Mutations in a nanobody designed against an Amblyomma lipocalin-family protein

The target was a lipocalin/cytosolic fatty-acid binding domain-containing protein from Amblyomma.

Target sequence: MSLLRRFLLVAVGAILLSSAPANASPARNDVQADTPDALEMMAAVEYAVAIRDTNENPAFKCLTAKRSNFDAKASSATYVWSLNAGEGEKRKNATFQYVPGDSPNTARVVVNSDTIHPDVVSYPYTDFKSCAVMEVNFRGHHCMLWALDEAKDSVNEECLRKHAEICGQGVALYDRDTCTKSRV

Starting nanobody binder, numbered sequentially rather than by an antibody scheme: QVQLVESGGGSVQPGGSLRLSCVVSGYVDSVVKTGWFRQVPGKGLEWVSGIRIYIGKTYYADSVKGRFTISQDNAKNTVYLQMNSLKPEDTAMYYCAALSALPDGLGLEKYWGKGTQVTVSS

All structures and outcomes reflect a prediction model's view of the interface, and none was measured in a laboratory.

For the first design, I53V/K110R, the bottom line was improved predicted binding over the start. In the binder's CDR3, K110 had formed a salt bridge with target E40, and the arginine kept it while also reaching D34. Binder position 53, in CDR2, made no steady contact as either residue. Arginine's broad charged group may suit this acidic patch, although the two mutations were not separated. The pair was carried forward.

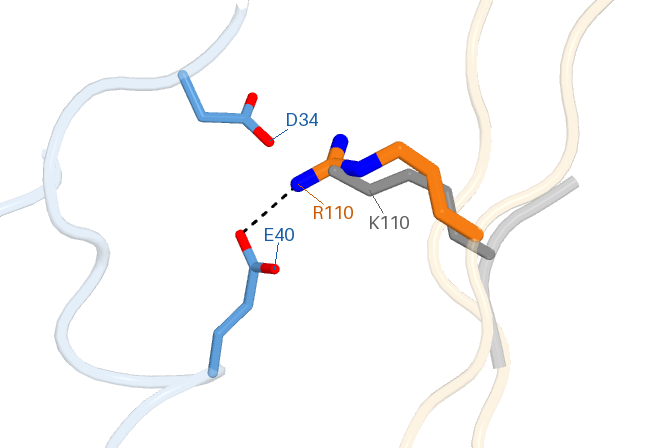
K110R beside target D34 and E40, with the old side chain in gray, the new one in orange and target residues in blue. Dashes in these pictures mark polar contacts in a single prediction; a bond that most other predictions lack is treated as absent in the text.

Variant Y59V behaved in the model as a poorer binder than the best design so far. The CDR2 tyrosine had hydrogen-bonded to the backbone of target G101 and lain along the loop from D102 to P104, whereas valine reached only D102. The binder moved, and its R52 lost a salt bridge to target D37. These losses plausibly explained the decline in this background, and Y59 was retained.

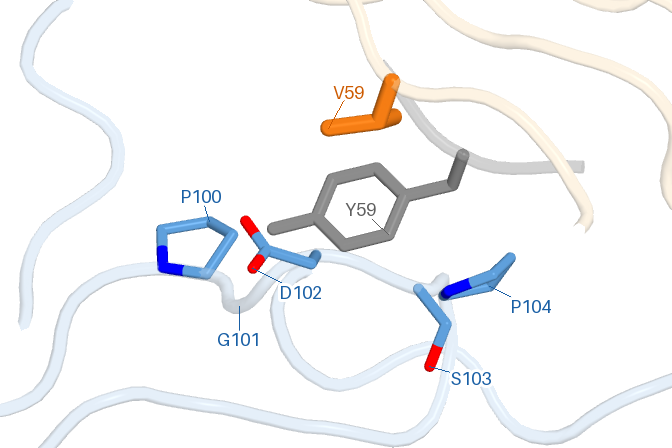
Y59V with target residues P100 to P104.

When L108F was introduced, predicted binding weakened sharply. The CDR3 leucine had rested against L39, E40 and A43 on a target helix. Phenylalanine kept those contacts and added target F70 and A72, so the contacts alone did not explain the result. The rigid ring may have fitted the site less well despite touching more of it. Leucine stayed.

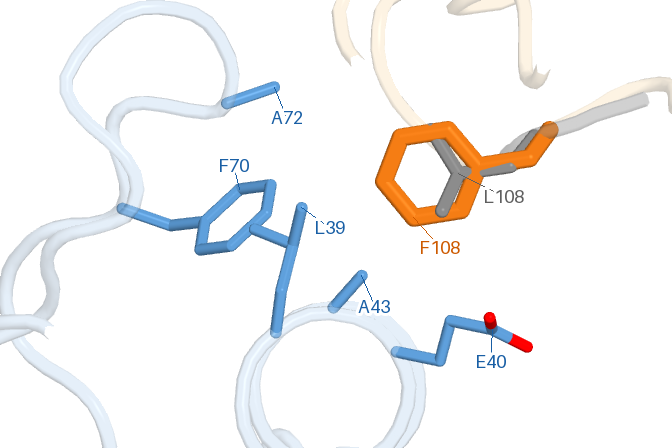
L108F with target L39, E40, A43, F70 and A72, the old binder laid onto the new pose.

The L99N/G105Y variant, set against the best design so far, was a roughly equivalent binder in the prediction. In CDR3, L99 had leaned on target E40, which asparagine only grazed. Binder G105 had brushed target F70, and tyrosine found no steady partner. As the binder repositioned, its K33 gained a salt bridge to E40, perhaps offsetting the lost packing. Neither mutation was kept.

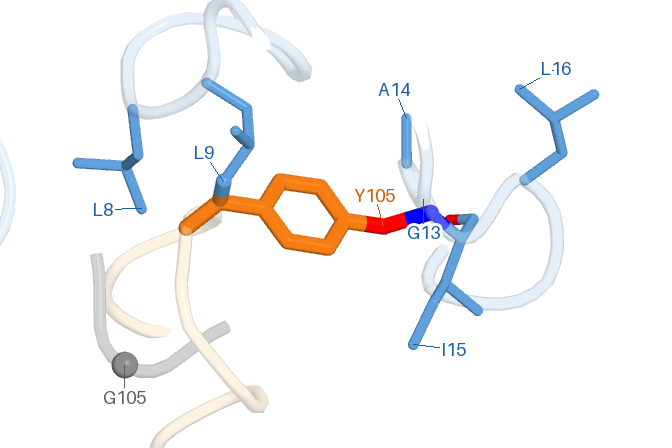
G105Y with target L8, L9 and G13 to L16, the old binder laid onto the new pose.

The bottom line on G107E/R110K was essentially unchanged predicted binding. In CDR3, G107 had scarcely met target A43, while glutamate lay against target R5. Lysine at binder position 110 kept the salt bridge to target E40 and gave up D34. Either the D34 bridge mattered little, or new contacts, including one from binder K33 to E40, compensated for it. The pair was set aside.

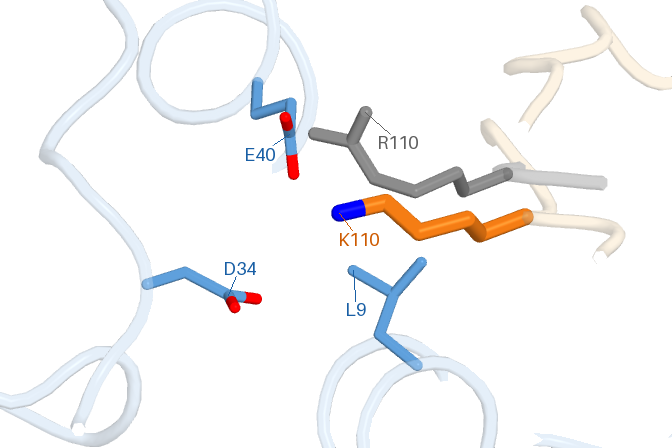
R110K with target L9, D34 and E40.

Variant R52S was modelled as a weaker binder than the best design so far. The CDR2 arginine had paired with target D37 and stretched across the strand residues S75 and P100. Serine made only marginal contact with S75, and in the altered pose binder Y59 lost its hold on target G101 and P104. The site appeared to need a larger side chain, and R52 was retained.

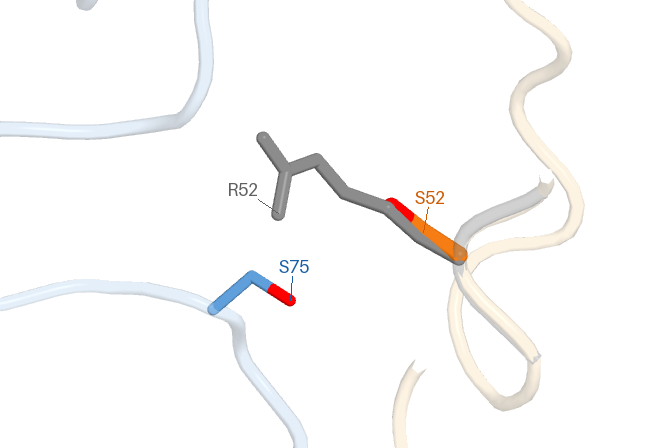
R52S with target S75, the old binder laid onto the new pose.

With D29Q introduced, predicted binding weakened. Both aspartate and glutamine at this CDR1 position only skirted target K73, although the binder settled differently. Removing a negative charge near that lysine may have cost some longer-range attraction, but the direct contacts offered no clear explanation. The mutation was dropped.

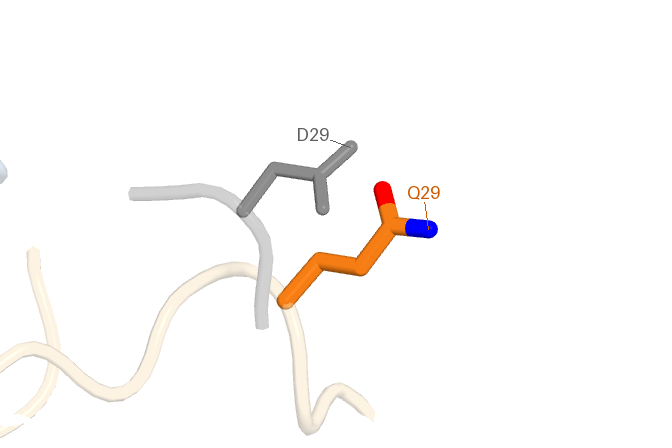
D29Q, with no target residue close enough to be drawn.

The A101G/R110Q variant, compared with the best design so far, was predicted to bind far more weakly. The model could not place it reliably, so its contacts were unknown. In the parent's CDR3, A101 had lightly touched target A72, and R110 had bridged to target D34 and E40. Glutamine removed that charge and glycine may have loosened the loop, but their effects could not be separated. Both were discarded.

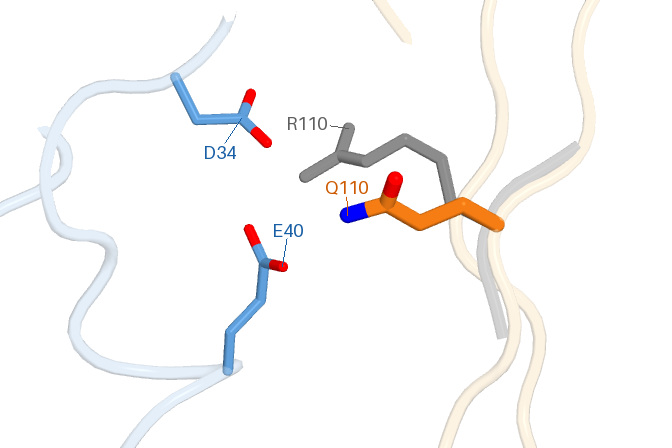
R110Q with target D34 and E40, the variant laid onto the earlier design's pose.

For L99P, the bottom line was much poorer predicted binding, again without a dependable pose. Binder L99 had contacted target E40, but that contact had largely disappeared in L99N/G105Y at little apparent cost. Proline therefore more likely acted through the backbone, restricting its shape and removing an amide hydrogen near the base of CDR3. L99 was kept.

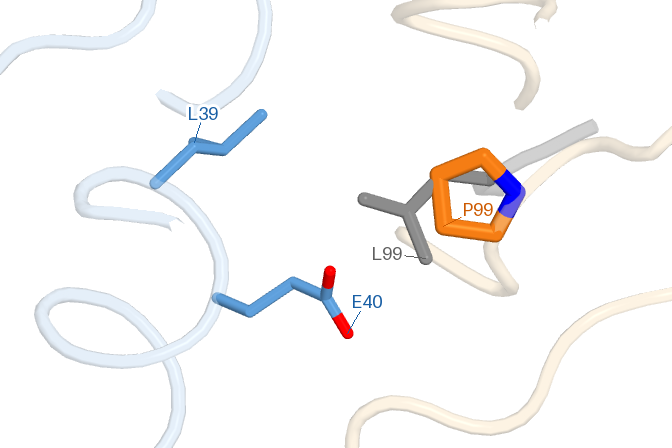
L99P with target L39 and E40, the variant laid onto the earlier design's pose.

Variant K33R behaved in the model as a severely compromised binder. Lysine and arginine at this CDR1 position both formed a salt bridge with target D37. However, the binding geometry changed, and binder R52 lost its own bridge to D37. The bulkier arginine may have crowded this shared site even though the charge was conserved. Lysine remained.

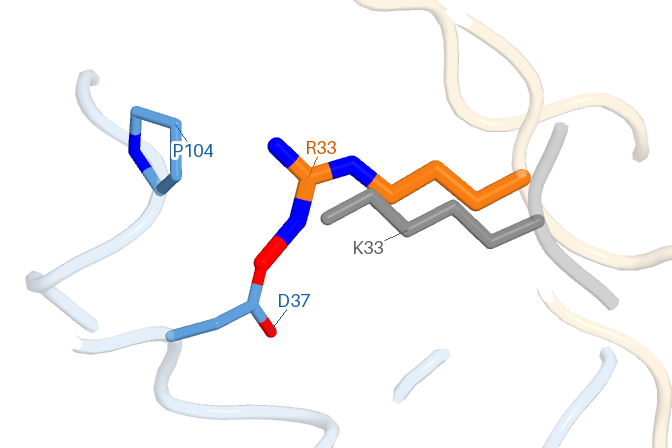
K33R with target D37 and P104.

Introducing L108N greatly weakened predicted binding. Of the leucine's target partners, L39, E40 and A43, asparagine retained only A43. The binder also shifted, and its K57 lost a salt bridge to target D102. Together with L108F, this suggested that the largely nonpolar patch preferred a medium-sized aliphatic side chain to a polar or aromatic one. The mutation was not adopted.

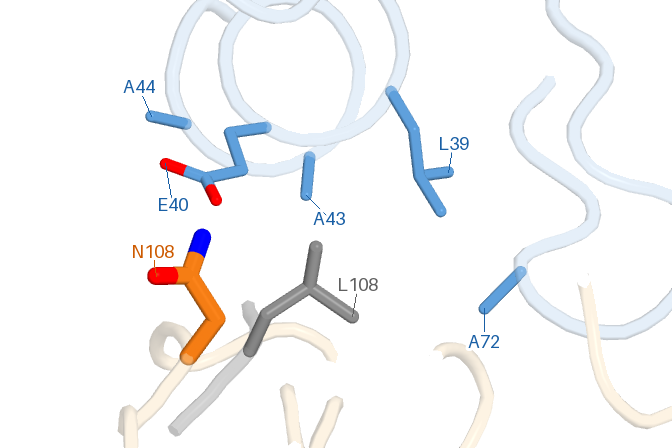
L108N with target L39, E40, A43, A44 and A72.

The V32Q/Y59I variant, set against the best design so far, was a far weaker binder in the prediction and had no trustworthy placement. Binder V32, in CDR1, had sat against the helical target residues A72 and K73, while binder Y59 had covered target G101 to P104. The design made one nonpolar contact polar and removed the tyrosine's hydrogen-bonding group. Either change could have contributed, and neither was kept.

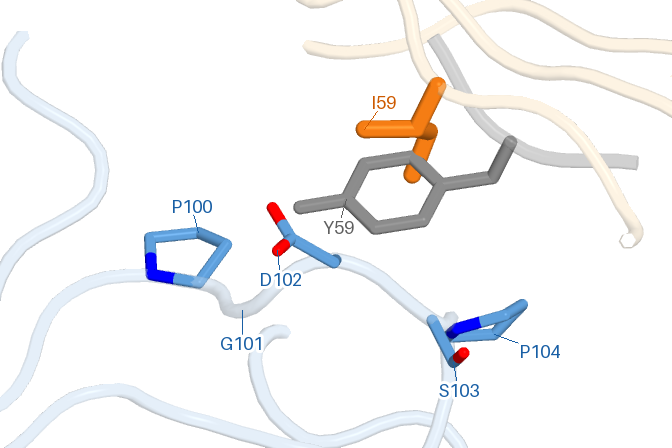
Y59I with target residues P100 to P104.

The bottom line on R110W was poorer predicted binding. Tryptophan replaced the arginine's salt bridges to target D34 and E40 with a hydrogen bond to E40. Binder K33 gained a bridge to E40, but this evidently did not make up the difference. The result was consistent with a preference for positive charge at binder position 110, and arginine was retained.

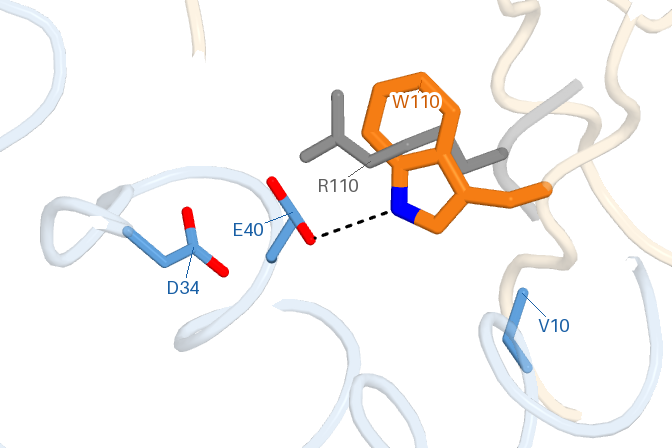
R110W with target V10, D34 and E40.

Variant R52Y behaved in the model as an improved binder. Tyrosine gave up the salt bridge to target D37, kept the contacts with S75 and P100, and added L39. In the adjusted pose, binder R110 picked up D37, binder L108 exchanged target E40 for F70, and binder Y59 lost its hydrogen bond to target G101. Given the result with serine, covering this surface seemed more important than carrying a charge at position 52. This became the best design so far, carrying R52Y along with I53V/K110R.

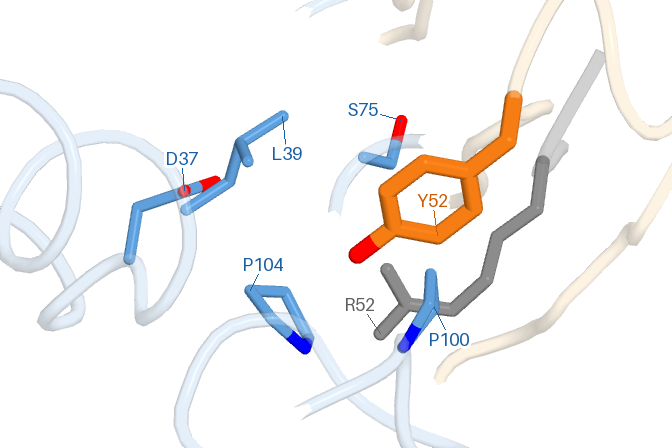
R52Y with target D37, L39, S75, P100 and P104.

When Y52R/Y59D was introduced, predicted binding fell steeply. The restored arginine hydrogen-bonded to target S75 and touched P100, but lacked the tyrosine's contact with L39. Aspartate at binder position 59 lost target P104 and placed a negative charge close to target D102. Repulsion probably added to the cost of undoing R52Y, though Y59D was not tested alone. The pair was rejected.

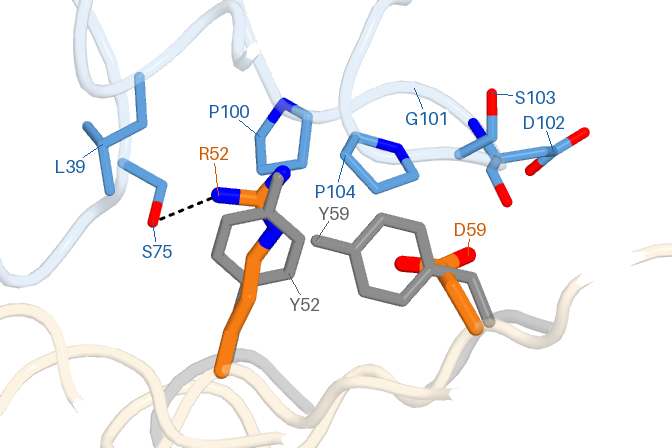
Y52R/Y59D with target L39, S75 and P100 to P104.

The G107S variant was predicted to bind about as well as the best design so far. The CDR3 glycine had made only glancing contact with target A43 and F70, and serine had no consistent partner after a shift in pose. As with G107E/R110K, this suggested that the position tolerated substitution and contributed little. Glycine was left in place.

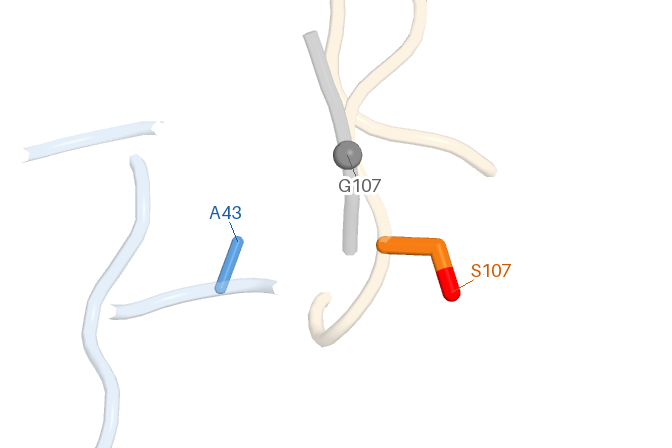
G107S with target A43.

For Y52T/A101K, the bottom line was a large loss of predicted binding. Threonine at binder position 52 lost target L39 and P100 and hardly reached S75, much like serine earlier. Lysine at binder position 101 pressed more closely on target A72 than alanine had, but brought its charge near target K73. The binder moved, and its V32 and I55 lost target K73 and P100, respectively. Both lost packing and repulsion were plausible causes, and neither mutation was carried forward.

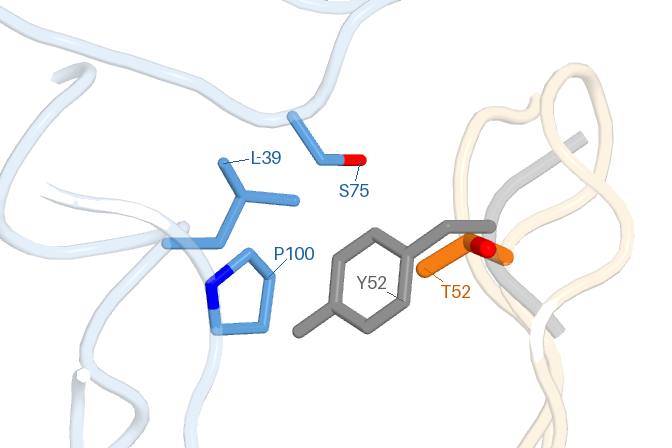
Y52T with target L39, S75 and P100.

Variant Y59V, now in the Y52 background, behaved in the model as a stronger binder than the best design so far. Valine again kept only target D102 from the tyrosine's contacts with D102, S103 and P104. As the binder resettled, its framework W47 reached target S103 and its K57 hydrogen-bonded to the backbone of target P100. The same mutation had been unfavorable alongside R52. Here, Y59 had already lost its hydrogen bond to target G101, and position 52 had no salt bridge to lose, so the smaller residue probably cost less while letting its neighbors approach. The mutation was kept.

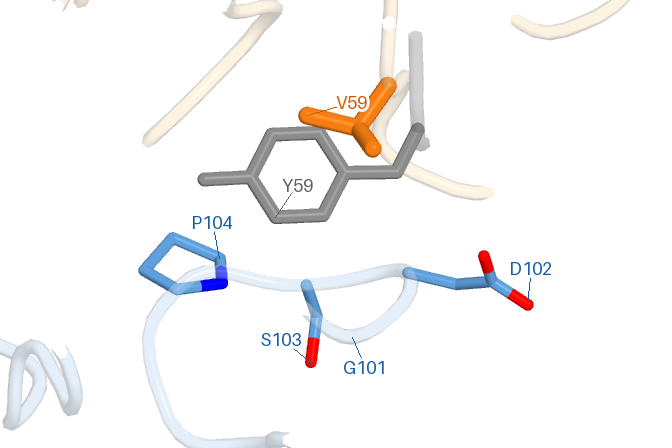
Y59V with target residues G101 to P104.

The best design overall was R52Y/I53V/Y59V/K110R. It was predicted to bind far better than the starting nanobody, and its interface was modelled with confidence.

Final binder sequence: QVQLVESGGGSVQPGGSLRLSCVVSGYVDSVVKTGWFRQVPGKGLEWVSGIYVYIGKTVYADSVKGRFTISQDNAKNTVYLQMNSLKPEDTAMYYCAALSALPDGLGLERYWGKGTQVTVSS

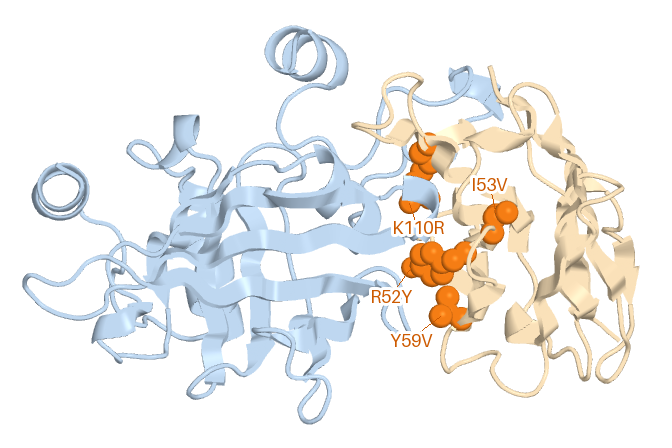
The final complex, with the target in pale blue, the binder in pale orange and side chains that differ from the start as orange spheres.

Overall, the predictions favored a binder that met the target's acidic residues with positive charges and covered the adjacent nonpolar surface with suitably sized side chains. Target D37 and E40 were best served by lysine at binder position 33 and a basic residue at 110, arginine in the final design. Tyrosine at binder position 52 covered target L39, S75 and P100, and leucine at 108 suited target L39, A43 and F70. At the target loop from D102 to P104, valine at binder position 59 was preferred with Y52, but tyrosine was preferred with R52.

Other contacts supported the final model, though their side-chain requirements were not isolated. Binder K57 paired with target D102 despite lying near target R108, and binder W47 lay against target S103 and P104. Binder V32, Y54 and I55 covered target A72 to A74, while framework Y95 and W112 met target P26.

The predictions disfavored small polar residues at binder position 52, phenylalanine or asparagine at 108, arginine at 33, proline at 99, glutamine at 29 and loss of the charge at 110. Less certainly, because the evidence came from paired mutations, they argued against an acid at binder position 59 beside target D102 and a lysine at binder position 101 beside target K73.